Our target is HapK, a REDY-like protein from Caulobacteraceae. The site is a mostly helical patch of its surface, with some loop and strand at the edges, and the binder is an antibody Fv made of a VH and a VL chain. Every structure and every effect on binding here is inferred by computation, and none has been observed in an experiment.

The target sequence is: MATLFLTYKLKPETAPEVFEAWIRDSDYPAMRGLRRVASYVNYKATGLLMGEGKPSADHIEVFDIPDLAGFVAEDMPGGVVQAIMGQFMGYVDNPEFIIAEAVV

The starting Fv is: VH: QVQLVQSGGGLVQPGGSLRVSCAASGFPFGFFAMDWVRQAPGKGFEWVGRSTIQVQSFTTEYAASVRGRFTISRHTSEDLLYLELNTVKTEDTAVYFCARLFYFPIDDDDYTVAIDIWGQGTMVTVSS VL: DIQMTQSPSSVSASVGDRVIITCRASQGISSDLAWYQQKPGRAPRLLIYDASNLLSGVPSRFSGRGSGTEFTLTINSLQPEDFATYYCQQNYDSPWTFGGGTKVEIK

Computed backbone of the complex, before any changes:
């Protein structure tokens, strides 16, 4: 049982509303349509609970991917993920992809 | 800024060897498949080979004209793509371009792939 | 291997002219065709993918059409910066193959 987290900032030239429209219109349908993706939510960071300044990331993505090995072997090289990743890289800087599992 | 910056090349005798390098910047290097494409002087393009993505272990594919003589490899910590030309022939004389493959959506769940970014090219001259 | 044949091999034209370049595949390739522009001593630049889709940032005077075996690139009002060599390329089947190019020259 694996969870994939993404963190990143938007490029300076990326309009947040344009990126959010892309999430709704392209990213969500494509990624949620993959059989190995049980769920996906893109979180817009809106502030720090404590302290001054801005969060270190503009967005946090959470994917529930029960079959991570299958996702890596078959979905990541596939046209859906490749196309979404190519578009995504036009909007964001320094994305980090973190594999995690719940502490149960 | 997405860039592919090439280096290496030059003059080599038939039967010799040399390496052409391609430095990637501005994108996650291991996520994109990469091609080598060559252009003989005054001629069109010939696909040379491909390196797949990191999760596929950067497996390689070659054009028949170079298979067994050329080797594509990656140095992932430095974001470098290599083409090693071995046992070269005069017909290998060309400008060699590294190229990034990019997937474009074209309809619903349909996609195509093309080369969206090319390196500046590296001249390799095979002459006795 | 799929053979790609371009015509004409060259064309002399003036600024403002309409230029049409054709590309023929030796077998059906659906719409799996790209067009590239190359200026002397420079790397190619992608113009069109999937036969008719204009890459972002490419001027609207460029258009592509076709499917199956016959494809065209049209430059509707030639500009000074459009004098270059144009290549088609099929991505339908491995190995990817390119047309022989069409050089667009100043008349």

Numbering runs sequentially along each chain rather than by an antibody scheme. Binder residues carry the label VH or VL, and unlabelled residues are the target's. At the outset, VH makes the contacts: CDR-H1 lies against M76, Q82, M85, G86 and M89, CDR-H2 against V72, M76 and P77, and CDR-H3 along the helix from G79 to Q87. Each step is made on the best design so far, which we call the template, and is compared with it.

We begin with VH Y111V in CDR-H3, and predicted affinity stays about level. Valine rests against G79 just as tyrosine does, so the aromatic ring seems dispensable for that contact. We keep the starting template.

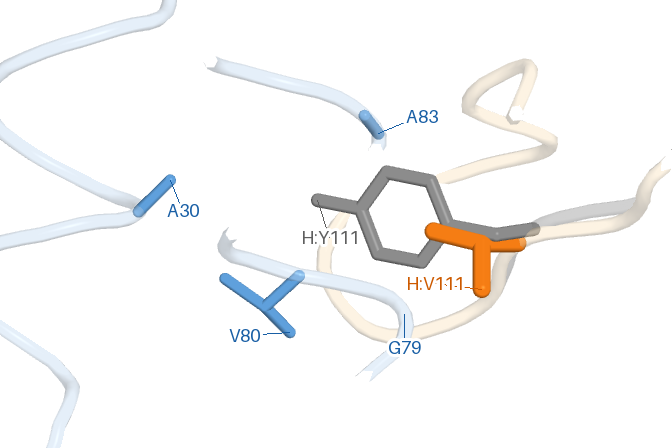
VH Y111V beside target A30, G79, V80 and A83, with the old side chain in gray, the new one in orange and the target's residues in blue. These views use one predicted model apiece and draw its polar contacts as dashes; a bond that most other predictions lack is treated as absent in the text.

Next comes VH F102V, also in CDR-H3, and predicted affinity falls sharply. The phenylalanine covers G86, whereas the valine variant cannot be placed reliably on the target. Glycine leaves a flat, exposed spot on a helix, which a ring may cover better than a short, branched side chain.

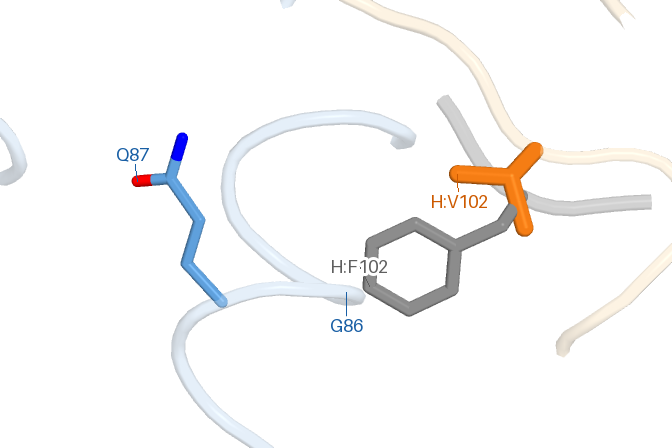
VH F102V with target G86 and Q87.

In CDR-H2, VH Q56W brings a large fall in predicted affinity. Glutamine lies against P77, but with tryptophan the model finds no dependable binding arrangement. The bulky, rigid indole may not fit where a slim, flexible chain does.

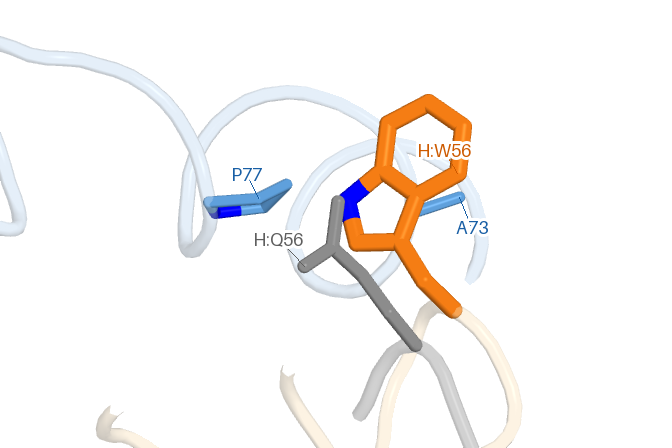
VH Q56W near target A73 and P77.

With VH Y111N, predicted affinity falls steeply. Tyrosine's contact with G79 gives way to a complex whose geometry is uncertain. Since valine is tolerated, the loss of the ring is an unlikely explanation on its own.

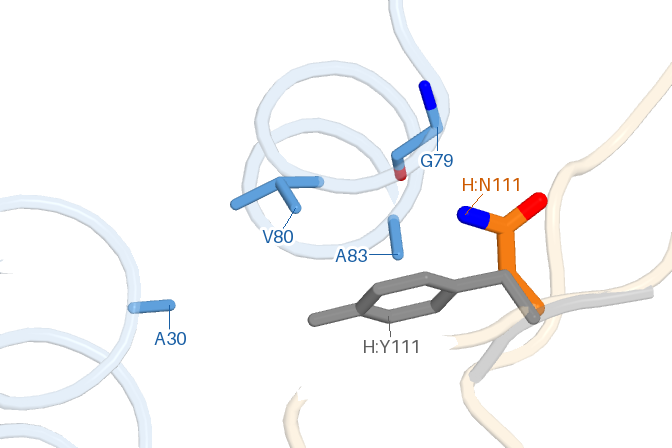
VH Y111N among target A30, G79, V80 and A83.

At the same position we try VH Y111G, and predicted affinity again falls a long way. No trustworthy pose emerges. Glycine has no side chain to lay against G79, and it may also loosen the loop.

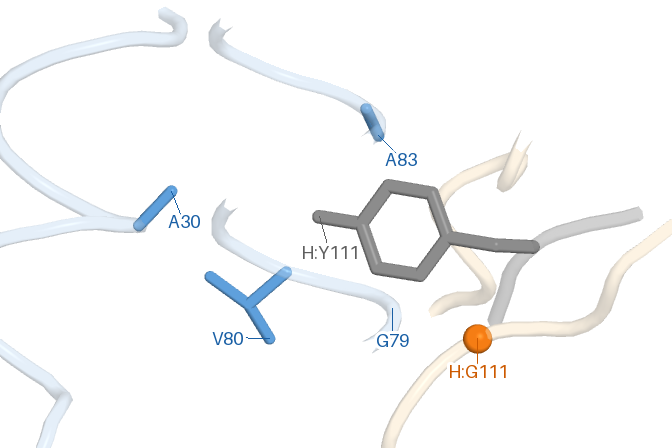
VH Y111G alongside target A30, G79, V80 and A83.

Moving to CDR-H1, VH F32Y makes predicted affinity fall. Phenylalanine sits against G86 and M89, while the tyrosine variant has no well-defined pose. The only addition is a hydroxyl, which may lack room or a partner here. We still have our original template.

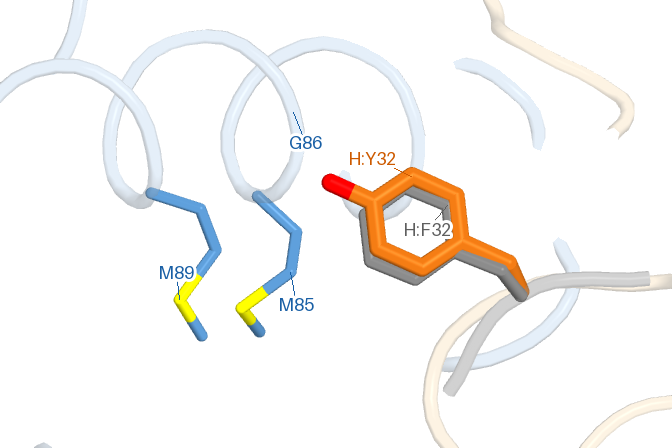
VH F32Y with target M85, G86 and M89.

The next step pairs VH F31W in CDR-H1 with VL P95L in CDR-L3, and predicted affinity rises. Phenylalanine touches M76, Q82 and M85. Tryptophan keeps M85 and trades the others for F88, M89, P95 and F97, a hydrophobic cluster that should suit its broad ring. VL position 95 has no steady contact before or after. The contacts point toward the tryptophan, but this step cannot separate the two changes, and both enter the template.

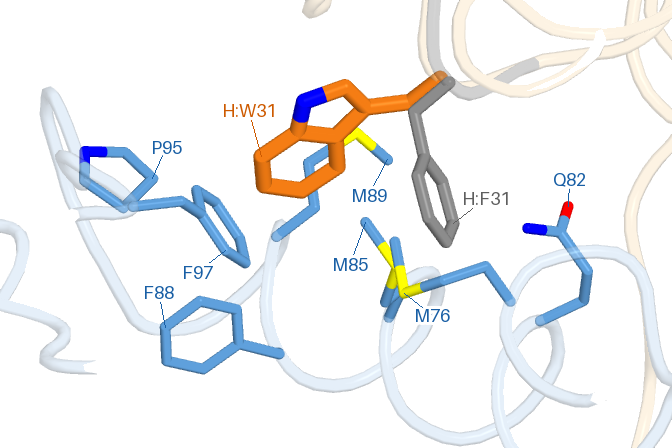
VH F31W among target M76, Q82, M85, F88, M89, P95 and F97.

When we combine VH V55T in CDR-H2 with VH D109Y in CDR-H3, predicted affinity falls. In this template the valine touches M76, and threonine reaches V72 as well. The tyrosine grazes P29, where aspartate has no steady contact. A hydroxyl beside nonpolar residues could be costly, but the contacts do not explain the fall, and we keep neither change.

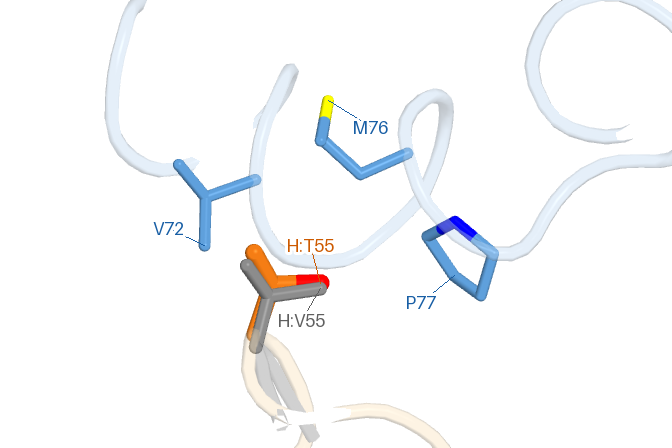
VH V55T near target V72, M76 and P77.

After VH I53T in CDR-H2, predicted affinity falls heavily. Isoleucine rests on the ring of P77, and with threonine the binding mode becomes uncertain. A smaller, more polar side chain is probably a poor partner for that hydrocarbon surface.

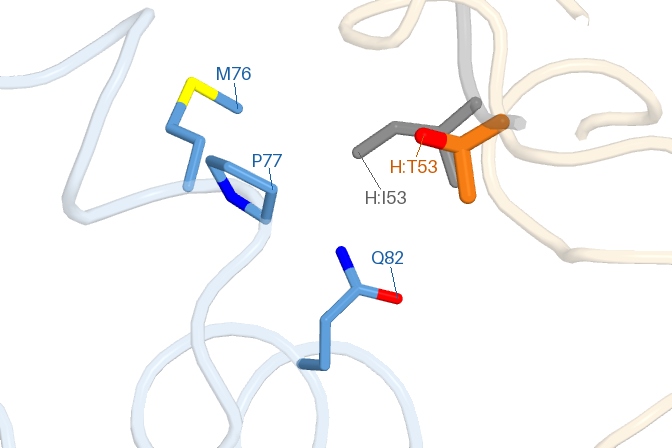
VH I53T with target M76, P77 and Q82.

VH V55L together with VH Y111F leaves predicted affinity essentially unchanged. Leucine keeps the contact with M76, phenylalanine keeps the one with G79, and VH P105 picks up A83. These conservative swaps seem to do the same jobs as before, and the template stays.

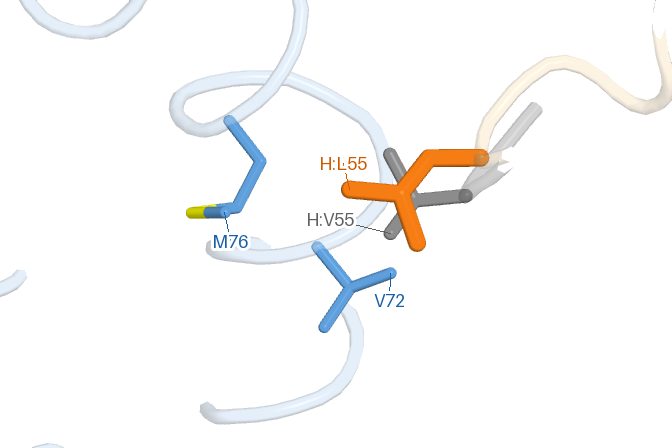
VH V55L beside target V72 and M76.

Now we make VH Y111S, and predicted affinity rises. Serine retains tyrosine's contact with G79 and adds a hydrogen bond to that residue's backbone. Elsewhere, VH I53 gains Q82, VH P105 gains A83 and VH D108 gains P29. A short side chain with a well-placed hydroxyl may let the loop settle closer. Smallness or polarity alone cannot be the reason, given glycine and asparagine. The serine joins the template.

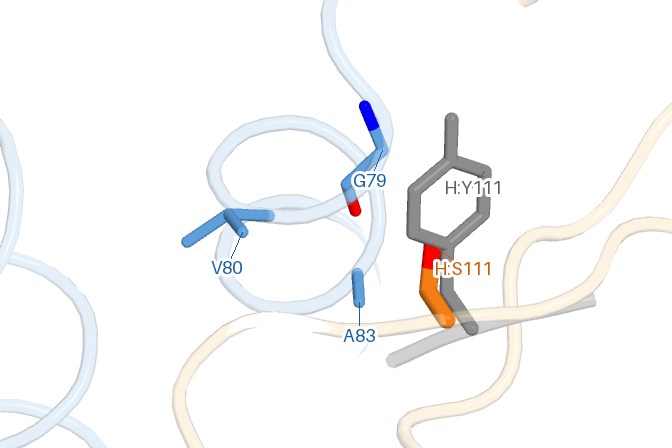
VH Y111S with target G79, V80 and A83.

Staying in CDR-H3, we pair VH P105L with VH D109Q, and predicted affinity rises. Proline touches A83 and Q87, whereas leucine meets V80, A83 and I84, a nonpolar face of the helix. Aspartate only brushes V80, while the longer, uncharged glutamine donates a hydrogen bond to the backbone of A30 and lies against G33. Either change could be responsible, or both. The VH S111 hydrogen bond disappears, so the new design evidently does not depend on it. We carry both changes forward.

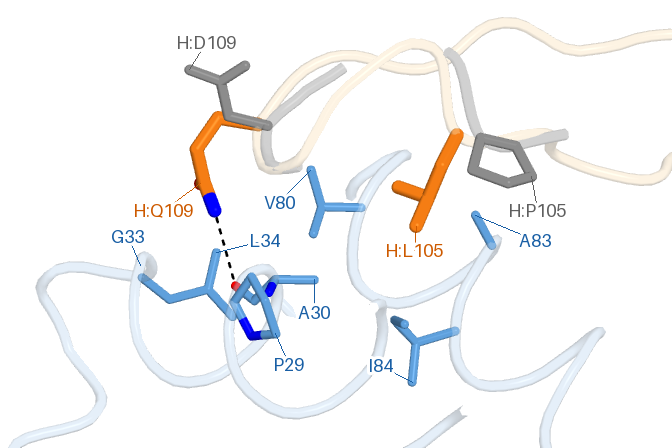
VH P105L and VH D109Q among target P29, A30, G33, V80, A83 and I84.

Then we try VH F27W in CDR-H1 with VH S111L, and predicted affinity falls sharply. Tryptophan turns a glancing contact with M89 into a fuller one, and leucine adds V80 to G79. VH W31 gains a backbone hydrogen bond involving Q82, VH F32 gains M85, and VH I53 trades Q82 for M76. Meanwhile, VH L105 loses V80 and VH D108 loses P29. The added bulk may displace CDR-H3, though we cannot assign blame to either change. New contacts alone do not make a better design, and the template stands.

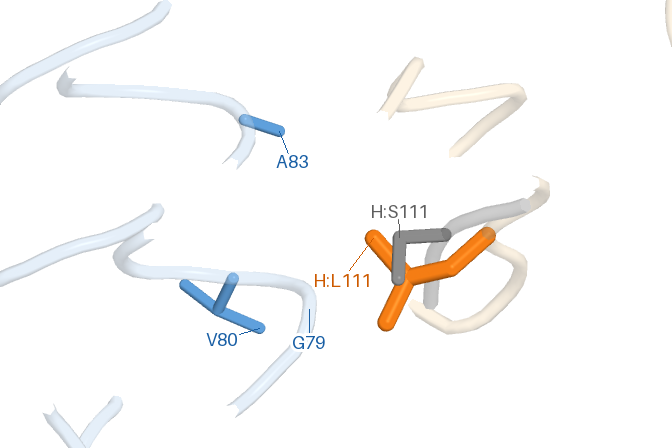
VH S111L beside target G79, V80 and A83.

With VH W31F and VH Q56R, predicted affinity falls. Phenylalanine keeps M85, M89 and F97 but gives up tryptophan's contacts with F88 and P95, and VH F32 loses M89. Arginine touches P77 as glutamine does, but brings a charge. The smaller ring, the charge or both may be the cost, and we leave this pair behind.

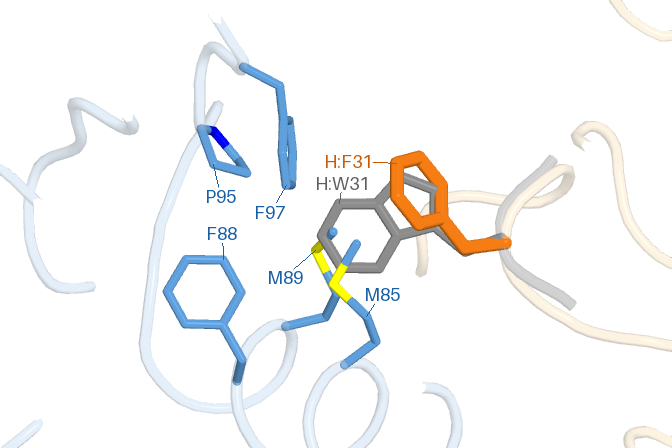
VH W31F with target M85, F88, M89, P95 and F97.

The pair VH W31Y and VH F102Y leaves predicted affinity about where it is. At VH 31, tyrosine also keeps M85, M89 and F97 while losing F88 and P95. At VH 102, the ring still covers G86, and the tyrosine adds a hydrogen bond to its backbone. VH F32 loses M89 and VH I53 loses P77. The new bond might offset these losses, but neither change is tested alone. The template is unchanged.

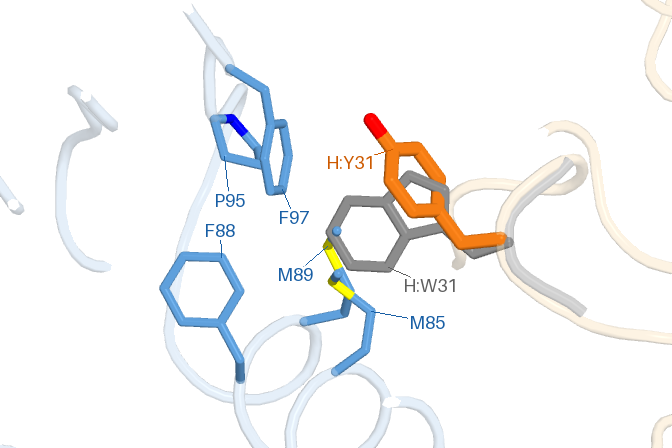
VH W31Y with target M85, F88, M89, P95 and F97.

Our best design is therefore the template carrying VH F31W, P105L, D109Q and Y111S, along with VL P95L. Its predicted affinity is far above that of the start, and its interface is modelled with confidence.

Its sequence is: VH: QVQLVQSGGGLVQPGGSLRVSCAASGFPFGWFAMDWVRQAPGKGFEWVGRSTIQVQSFTTEYAASVRGRFTISRHTSEDLLYLELNTVKTEDTAVYFCARLFYFLIDDQDSTVAIDIWGQGTMVTVSS VL: DIQMTQSPSSVSASVGDRVIITCRASQGISSDLAWYQQKPGRAPRLLIYDASNLLSGVPSRFSGRGSGTEFTLTINSLQPEDFATYYCQQNYDSLWTFGGGTKVEIK

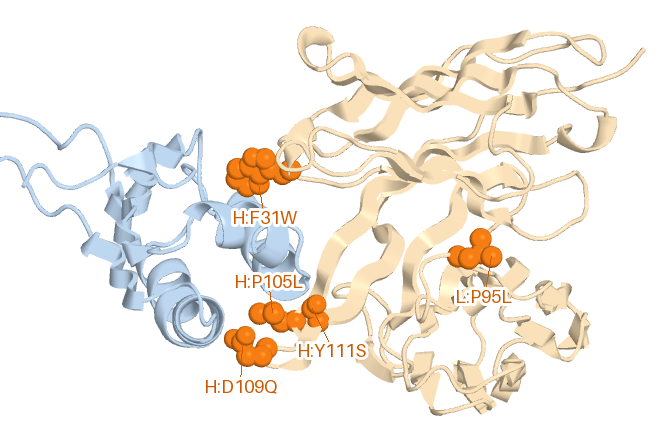
The whole final complex, with the target in pale blue, the binder in pale orange and the side chains that differ from the start as orange spheres.

So what does HapK want from a binder? The predictions favor a largely hydrophobic interface carried by the VH loops. In CDR-H1, that means a large aromatic at VH 31 for the cluster around M85, F88 and F97, with tryptophan reaching furthest, and phenylalanine at VH 32 over G86 and M89. In CDR-H2, they favor isoleucine at VH 53 and glutamine at VH 56 against P77, with an aliphatic side chain at VH 55 against M76.

In CDR-H3, they favor a ring at VH 102 over G86 and serine at VH 111 beside G79, while VH Y103, never varied, lines the same helix. Leucine at VH 105 for the V80, A83 and I84 face and glutamine at VH 109 for the A30 backbone are favored as a pair.

The predictions argue against a hydroxyl on the VH 32 ring, threonine at VH 53, tryptophan at VH 56, valine at VH 102, and glycine or asparagine at VH 111. They also disfavor adding bulk at VH 27 and VH 111 together, even though it creates new contacts.